# A minibinder for the cyanobacterial kinase Pkn1

The target was the serine/threonine-protein kinase Pkn1 from Cyanophyceae, possibly a single domain of it, and the starting design was an 88-residue minibinder. All structures and binding effects described here were computed, not measured in a laboratory.

Target sequence: MGRYPVTQAQYQAIMGKNPANFPGDKRPVETVSWDEAVEFCTKLSQKTGKTYRLPSEAEWEYACRARTTTPFYFGETITTELVNYDGSFPYASAPKGERVGETTDVGKFPPNSFGLYDMHGNIWEWCQDTYKDNYEKVPTDGRAYESGNNNHYRLLRGGSWFNVARYCRSAVRNSRPRAYRYSHVGFRVVAVA

Starting design: SAKEKLEELEKELDELEEAIEKDPKSKKAKKKLKKLKKKYDKYSKYIDPDDERFQEFLGRFIVAIYLVPNGPGMIFFDLDDEYKRALG

This is the structural model for those sequences.
């Protein structure tokens, strides 16, 4: 699992363009489709000789929680000092906080116990999985669920700068059409051994 | 009721997590995962997918689905280190 979301500098180096709505070499790339995120992984794999892909939902949640069972790897809530999110509507006992209203540089906020950054907030992250509202057909080997019939919608995890705290919980699942691009949606990669 | 079904799922997940903590690749952990998955497939259709308690159960469950076949050996890396060598 990559410690950070893919940055705009990294995306530019591999894809030859920067689609981001909030410019900055160390900011996460966003305004990328699921298909473009997969293309990035394919090109990165070709260039490095290693296999990179989007995480499965299982891989993403394991990495995010870093052995915690709380809603956030910080505990029962978050504050705008810990996560880039919309602090105007707090979760649980958290105080109201400011809304940054845009992405921040990757790694600005503290990491989880695995040394992973920005898994809560900043940008939603594409996963390999096709969206399903339950886990009925999810593989029990931790690989991504992929369906030929529902292949249009792909999973998002983690929440973003746009969302209030409750959407940034480790357990929250979202989805968008694979071809769509949003200024609050990017990705990170996993390496296959 | 949906509440009672969720409580049963949570209880079985607690037992599975205990087995994983001891050894995620054990025959016991594999059996408990399979049993929980079967009960989940039976019960999940009666539980509101937007219920926050159910969402927290699902998160813990998907972690168990990762850990049982794979163990705790996920590798973490800085992507700059990976492609800079390939570029240079």
């Amino acid at each position: 699992m990559g410690r950070y979301p893919v940055t705009q500098a990294q995306y530019q180096a591999i894809m030859g363009k920067n689609p981001a709505n909030f410019p900055g070499d160390k900011r996460p790339v966003e305004t990328v489709s699921w298909d473009e995120a997969v293309e990035f992984c394919t090109k990165l794999s070709q260039k490095t000789g290693k296999t990179y892909r989007l995480p499965s939902e299982a891989e993403w949640e394991y990495a995010c929680r870093a052995r915690t069972t709380t809603p956030f790897y910080f505990g029962e809530t978050i504050t705008t000092e810990l996560v880039n999110y919309d602090g105007s509507f707090p979760y649980a006992s958290a105080p109201k906080g400011e809304r940054v209203g845009e992405t921040t540089d990757v790694g600005k906020f503290p990491p989880n116990s695995f040394g992973l950054y920005d898994m809560h907030g900043n940008i939603w992250e594409w996963c390999q999985d096709t969206y399903k509202d339950n886990y009925e057909k999810v593989p029990t080997d931790g690989r991504a669920y992929e369906s030929g019939n529902n292949n249009h919608y792909r999973l998002l995890r983690g929440g973003s700068w746009f969302n209030v705290a409750r959407y940034c919980r480790s357990a929250v699942r979202n989805s968008r059409p694979r071809a769509y691009r949003y200024s609050h949606v990017g990705f990170r990669v996993v390496a296959v051994a | 009721s949906a509440k009672e079904k969720l409580e049963e799922l949570e209880k079985e997940l607690d037992e599975l997590e205990e087995a994983i903590e001891k050894d995620p690749k054990s025959k016991k952990a594999k059996k408990k995962l399979k049993k929980l998955k079967k009960k989940y497939d039976k019960y999940s259709k009666y539980i509101d997918p937007d219920d926050e308690r159910f969402q927290e159960f699902l998160g813990r469950f998907i972690v168990a689905i990762y850990l049982v076949p794979n163990g705790p050996g996920m590798i973490f890396f800085d992507l700059d280190d990976e492609y800079k060598r390939a570029l240079g």

The binder's second helix lay against the target loop bearing Tyr135 and Glu136. Its third helix crossed the target helix around Tyr62, with acidic and polar side chains facing the target's Arg65 and Arg169. A binder loop then formed backbone hydrogen bonds with the target's N-terminus, and the fourth helix rested near the target's Gln10, Leu44 and Lys50.

Each round edited the best design so far, called the template, and was judged against it.

## Round 1

Leu58→Val and Leu67→Lys, both in the binder's third helix, were predicted to impair binding. The new side chains kept their partners, the target's Tyr135 and Tyr62 respectively, but binder Lys37 and Ile62 each lost a contact. A shorter branch and a charged tip may have suited these aromatic surfaces less well than leucine, though their effects could not be separated. The template stayed.

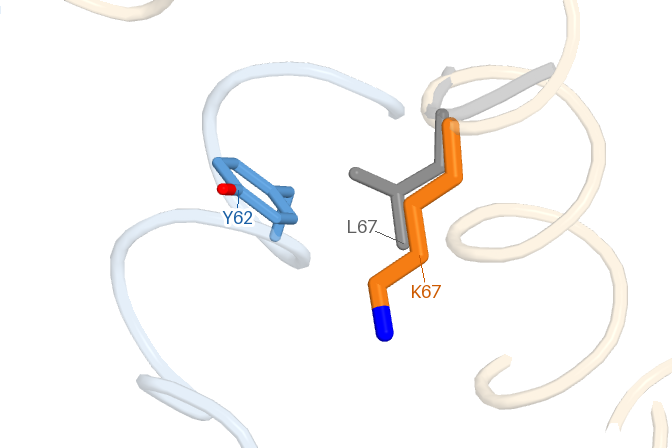
Leu67→Lys beside target Tyr62, with the old side chain in gray, the new one in orange and the target in blue. These views use one predicted model apiece and draw its polar contacts as dashes; some don't hold up in repeat predictions, and the text doesn't count them.

## Round 2

With Asn70→Leu and Tyr83→Gln, predicted binding was weaker, and both edits were dropped. Leucine, in the third helix, still touched target Asp141 but could not supply asparagine's hydrogen bond to its backbone. Glutamine, in the fourth, bonded to the backbone of target Gln10 but lost the ring's contact with Ala13. Either loss could have mattered.

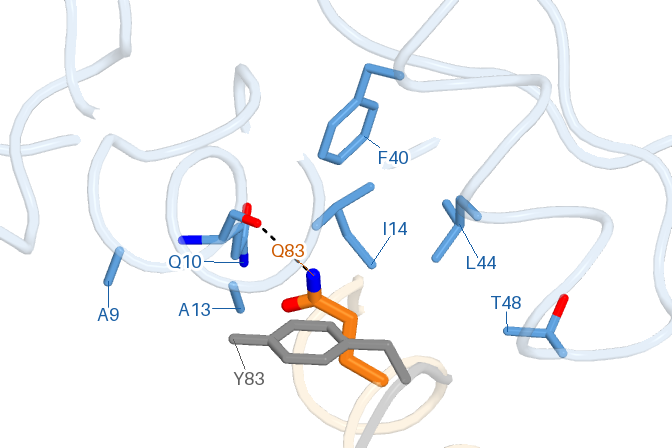
Tyr83→Gln among target residues including Gln10, Ala13, Ile14 and Leu44.

## Round 3

Glu56→His and Leu67→Ala were predicted to destabilize the complex greatly. Histidine leaned on target Thr69 in place of the salt bridges to Arg65 and Arg169, while alanine no longer held contact with target Tyr62. Binder Tyr40 also let go of target Tyr135. The third helix had thus lost both polar and nonpolar attachments, and the pair was discarded.

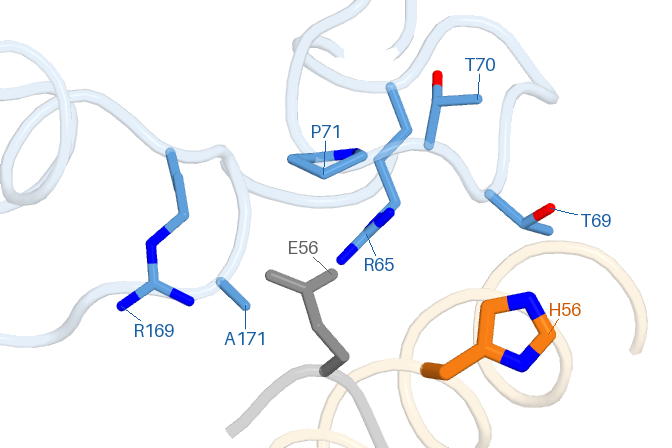
Glu56→His near target Arg65, Thr69 and Arg169.

## Round 4

Ile65→His and Glu82→Gln left predicted binding essentially unchanged. His65 stayed against target Thr140 and added a main-chain hydrogen bond to Gly142, although binder Asn70 lost its bond to target Asp141. In the fourth helix, Gln82 replaced the salt bridge to target Lys50 with a hydrogen bond and kept its bond to Tyr52. Gains and losses may have balanced; the template was retained.

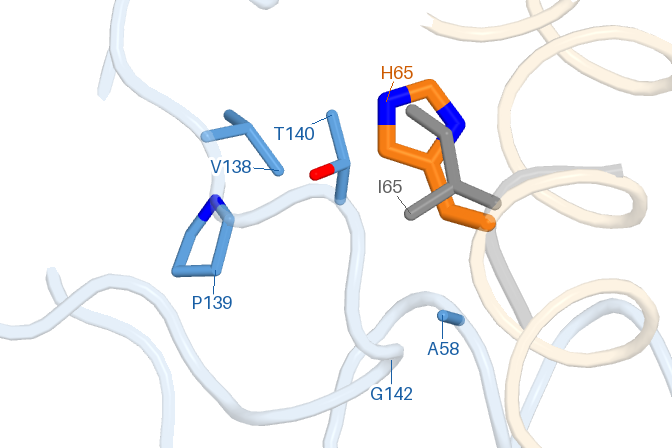
Ile65→His beside target Val138, Thr140 and Gly142.

## Round 5

Predicted binding was much weaker after Val63→His and Tyr66→Phe, both in the third helix. Valine had fitted against target Glu61 and Tyr62; histidine touched Tyr62 and Arg65, and binder Glu56 lost its salt bridge to that arginine. Phe66 kept tyrosine's contacts and added target Gly142. Crowding by the larger, more polar histidine was a plausible cause, but it was not tested alone. Neither edit was kept.

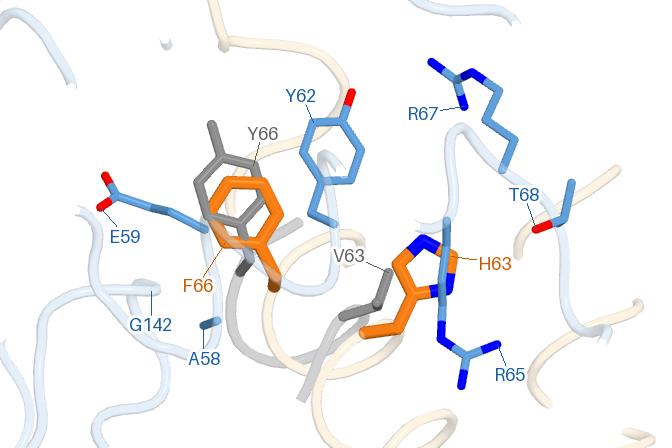
Tyr66→Phe and Val63→His around target Glu59, Tyr62 and Arg65.

## Round 6

Leu79→Met was predicted to make little difference to binding and was not adopted. From the fourth helix, methionine reached target Gln10, Leu44 and Val189 as leucine had, missing only Phe40. This largely hydrophobic site appeared to accept either aliphatic shape.

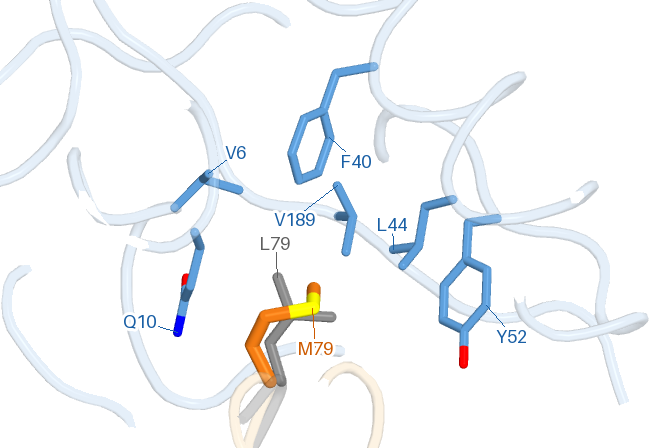
Leu79→Met among target Gln10, Phe40, Leu44 and Val189.

## Round 7

The single edit Arg60→Asp was predicted to impair binding severely and was rejected. This third-helix arginine had only grazed target Glu61 and Arg65, and aspartate merely brushed Thr69, so direct contacts did not explain the size of the effect. Farther along, binder Ile65, Asn70 and Met74 all lost contacts. Charge reversal near the target's acidic Glu61 may have unsettled the helix's position.

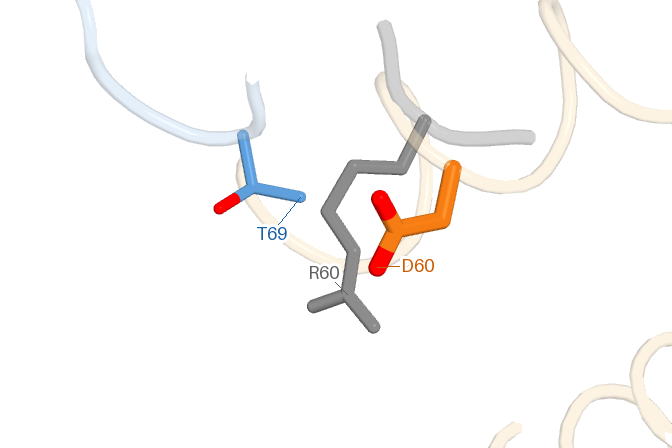
Arg60→Asp near target Thr69.

## Round 8

Asp80→His was predicted to destabilize the complex, so the template stood. Aspartate, in the fourth helix, had hydrogen-bonded to target Gln10, whereas histidine scarcely reached it. The compact carboxylate was probably the better-placed partner for that glutamine.

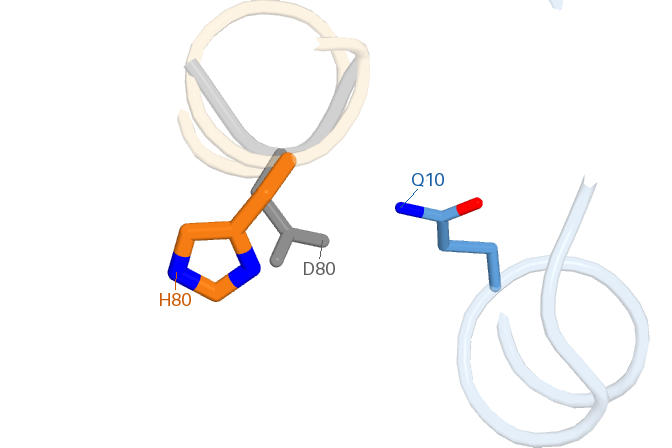
Asp80→His beside target Gln10.

## Round 9

Tyr40→Phe and Tyr66→Phe together weakened predicted binding and were set aside. Without a hydroxyl, Phe40 in the second helix could not hydrogen-bond to the backbone of target Tyr135, though it lay against that residue and Thr140. Phe66 kept the same neighbours as tyrosine. The second helix gained contacts, but binder Glu56 lost both salt bridges, suggesting a shift in pose that neither edit could be blamed for alone.

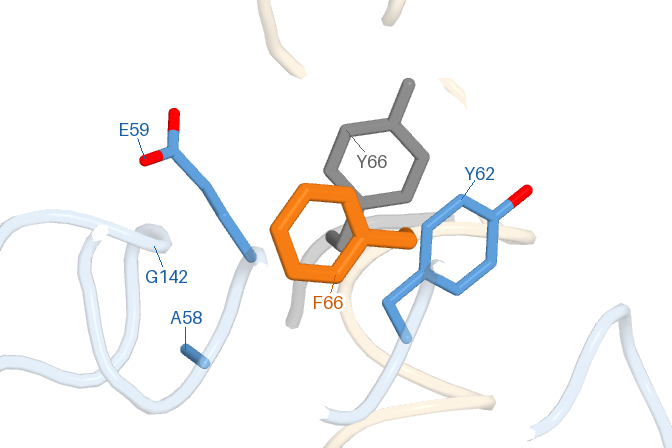
Tyr66→Phe near target Ala58, Glu59 and Tyr62, with the old binder laid onto the new pose.

## Round 10

Arg85→Pro had no appreciable effect on predicted binding and was not carried forward. It removed a positive charge close to target Lys50, and proline made no lasting target contact. Either that repulsion was minor, or its relief was offset by proline's poor fit in a helix.

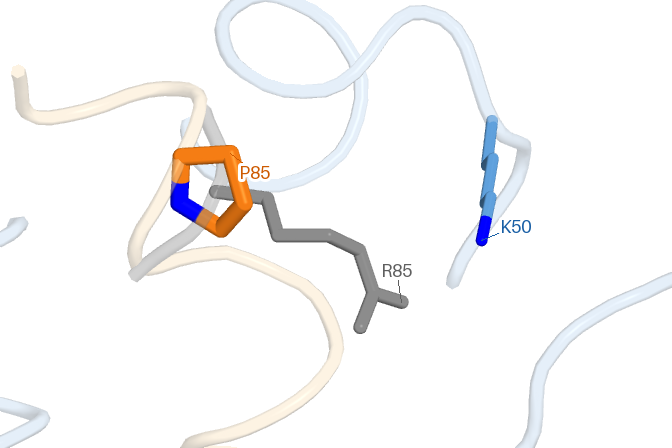
Arg85→Pro near target Lys50.

## Round 11

Tyr40→His and Pro69→Asn were predicted to improve binding, and this design became the template. His40 stayed against target Tyr135 but lacked tyrosine's backbone hydrogen bond. Late in the third helix, Asn69 kept proline's contact with target Asp141 and bonded to the backbone of Thr140, while binder Asn70 lost its bond to target Asp141. The new bond, or the release of proline's backbone constraint, may have helped, but neither edit was isolated.

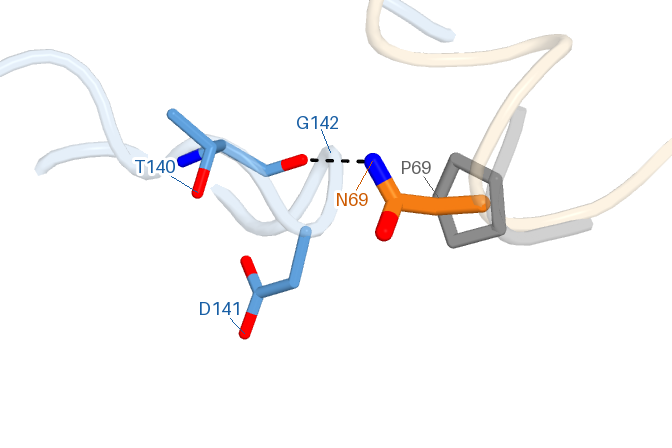
Pro69→Asn beside target Thr140, Asp141 and Gly142.

## Round 12

Leu58→Tyr and Tyr83→Phe gave stronger predicted binding, and both joined the template. Leucine had touched only target Tyr135; tyrosine also reached Val138 and Arg173. Tyr83 had by now been touching only target Gln10, whereas phenylalanine nestled against Ala13, Ile14 and Leu44 as well. Binder His40 also gained a bond to the backbone of target Tyr135. Both rings apparently covered their sites more fully, consistent with the setbacks involving Val58 and Gln83, though the credit could not be divided.

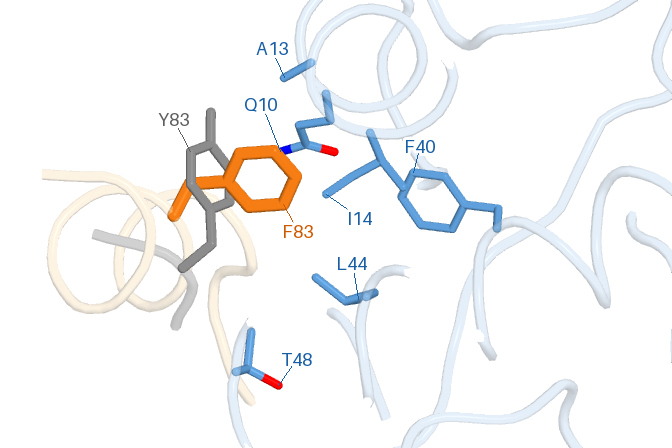
Tyr83→Phe among target Gln10, Ala13, Ile14 and Leu44.

## Round 13

Gln55→Lys and Glu82→Gln were predicted to impair binding, leaving the template in place. Lysine, in the third helix, lost glutamine's hydrogen bond to target Arg169 and lay against Tyr135. Gln82 again traded its salt bridge with target Lys50 for a hydrogen bond. Since that trade had been tolerated in round 4, Lys55 was the likelier cause, although the partner edit and template differed.

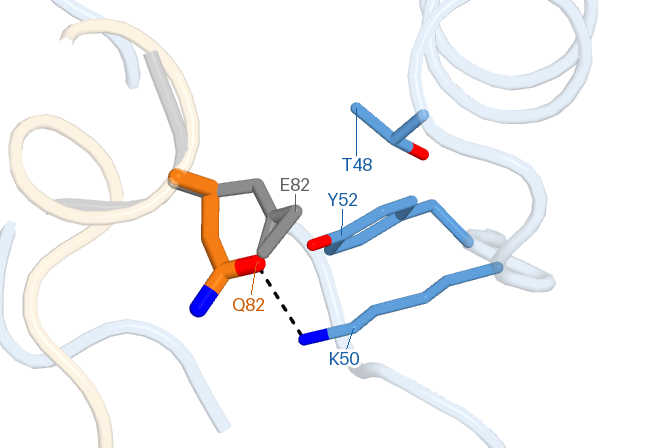
Glu82→Gln beside target Thr48, Lys50 and Tyr52.

## Round 14

Glu56→Asn alone was predicted to stabilize the complex and was taken into the template. The salt bridges to target Arg65 and Arg169 gave way to hydrogen bonds with Arg65 and the backbone of Thr69. Exposed salt bridges can contribute little once the cost of shedding water is paid, and the short amide may simply have fitted better. Histidine had formed neither of these bonds in round 3.

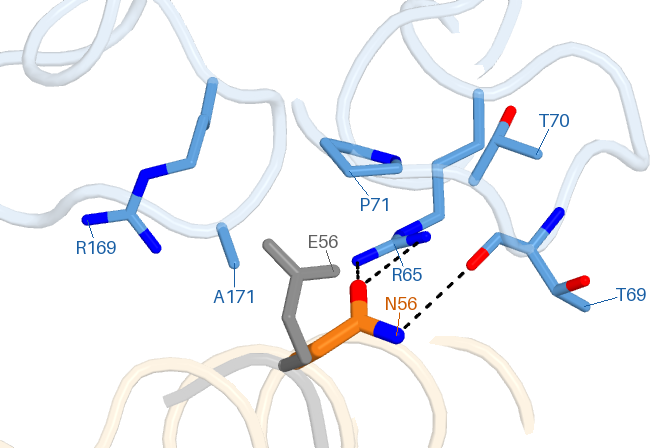
Glu56→Asn near target Arg65, Thr69 and Arg169.

## Round 15

With Gln55→Phe and Glu82→Gln, predicted binding was far weaker, and neither edit was kept. Phenylalanine rested on target Arg173, giving up glutamine's contact with Tyr135 and hydrogen bond to Arg169. Binder His40 and Ser44 came away from the target loop, and Gln82 behaved as before. As in round 13, the result suggested that target Arg169 needed a hydrogen-bond acceptor at binder position 55.

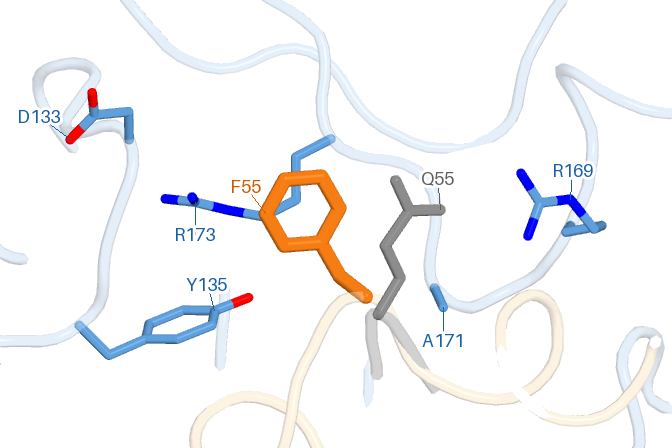
Gln55→Phe near target Tyr135, Arg169 and Arg173.

## The final design

The best design was that of round 14, carrying Tyr40→His, Glu56→Asn, Leu58→Tyr, Pro69→Asn and Tyr83→Phe. Its predicted binding was far stronger than the starting design's, and its interface was modelled with confidence.

Final sequence: SAKEKLEELEKELDELEEAIEKDPKSKKAKKKLKKLKKKHDKYSKYIDPDDERFQNFYGRFIVAIYLVNNGPGMIFFDLDDEFKRALG

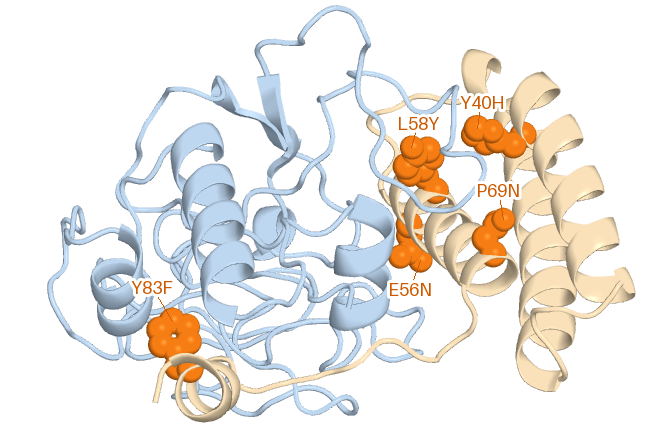
The final complex, with the target in pale blue, the binder in pale orange and side chains that differ from the start as orange spheres.

## What the target wants

The predictions favored a binder with nonpolar side chains around target Tyr62, namely Val63 and Leu67, and aromatic rings at two other sites: Tyr58 against target Tyr135, Val138 and Arg173, and Phe83 against target Ala13, Ile14 and Leu44. Leucine or methionine served at binder position 79. The binder's Met74–Phe77 loop clasped the target's N-terminus in both the starting and final models, but was never edited.

Among polar binder residues, the predictions favored Gln55 facing target Arg169, Asn56 bridging target Arg65 and Thr69, and Asp80 facing target Gln10. His40 and Asn69, along the target's Tyr135–Asp141 loop, were supported only as a pair.

The clearest edits to avoid were Arg60→Asp and Asp80→His, each unfavorable on its own. Paired edits also argued against replacing binder Gln55, shrinking positions 58 or 67, placing lysine at 67 or histidine at 56 or 63, and removing the ring at 83.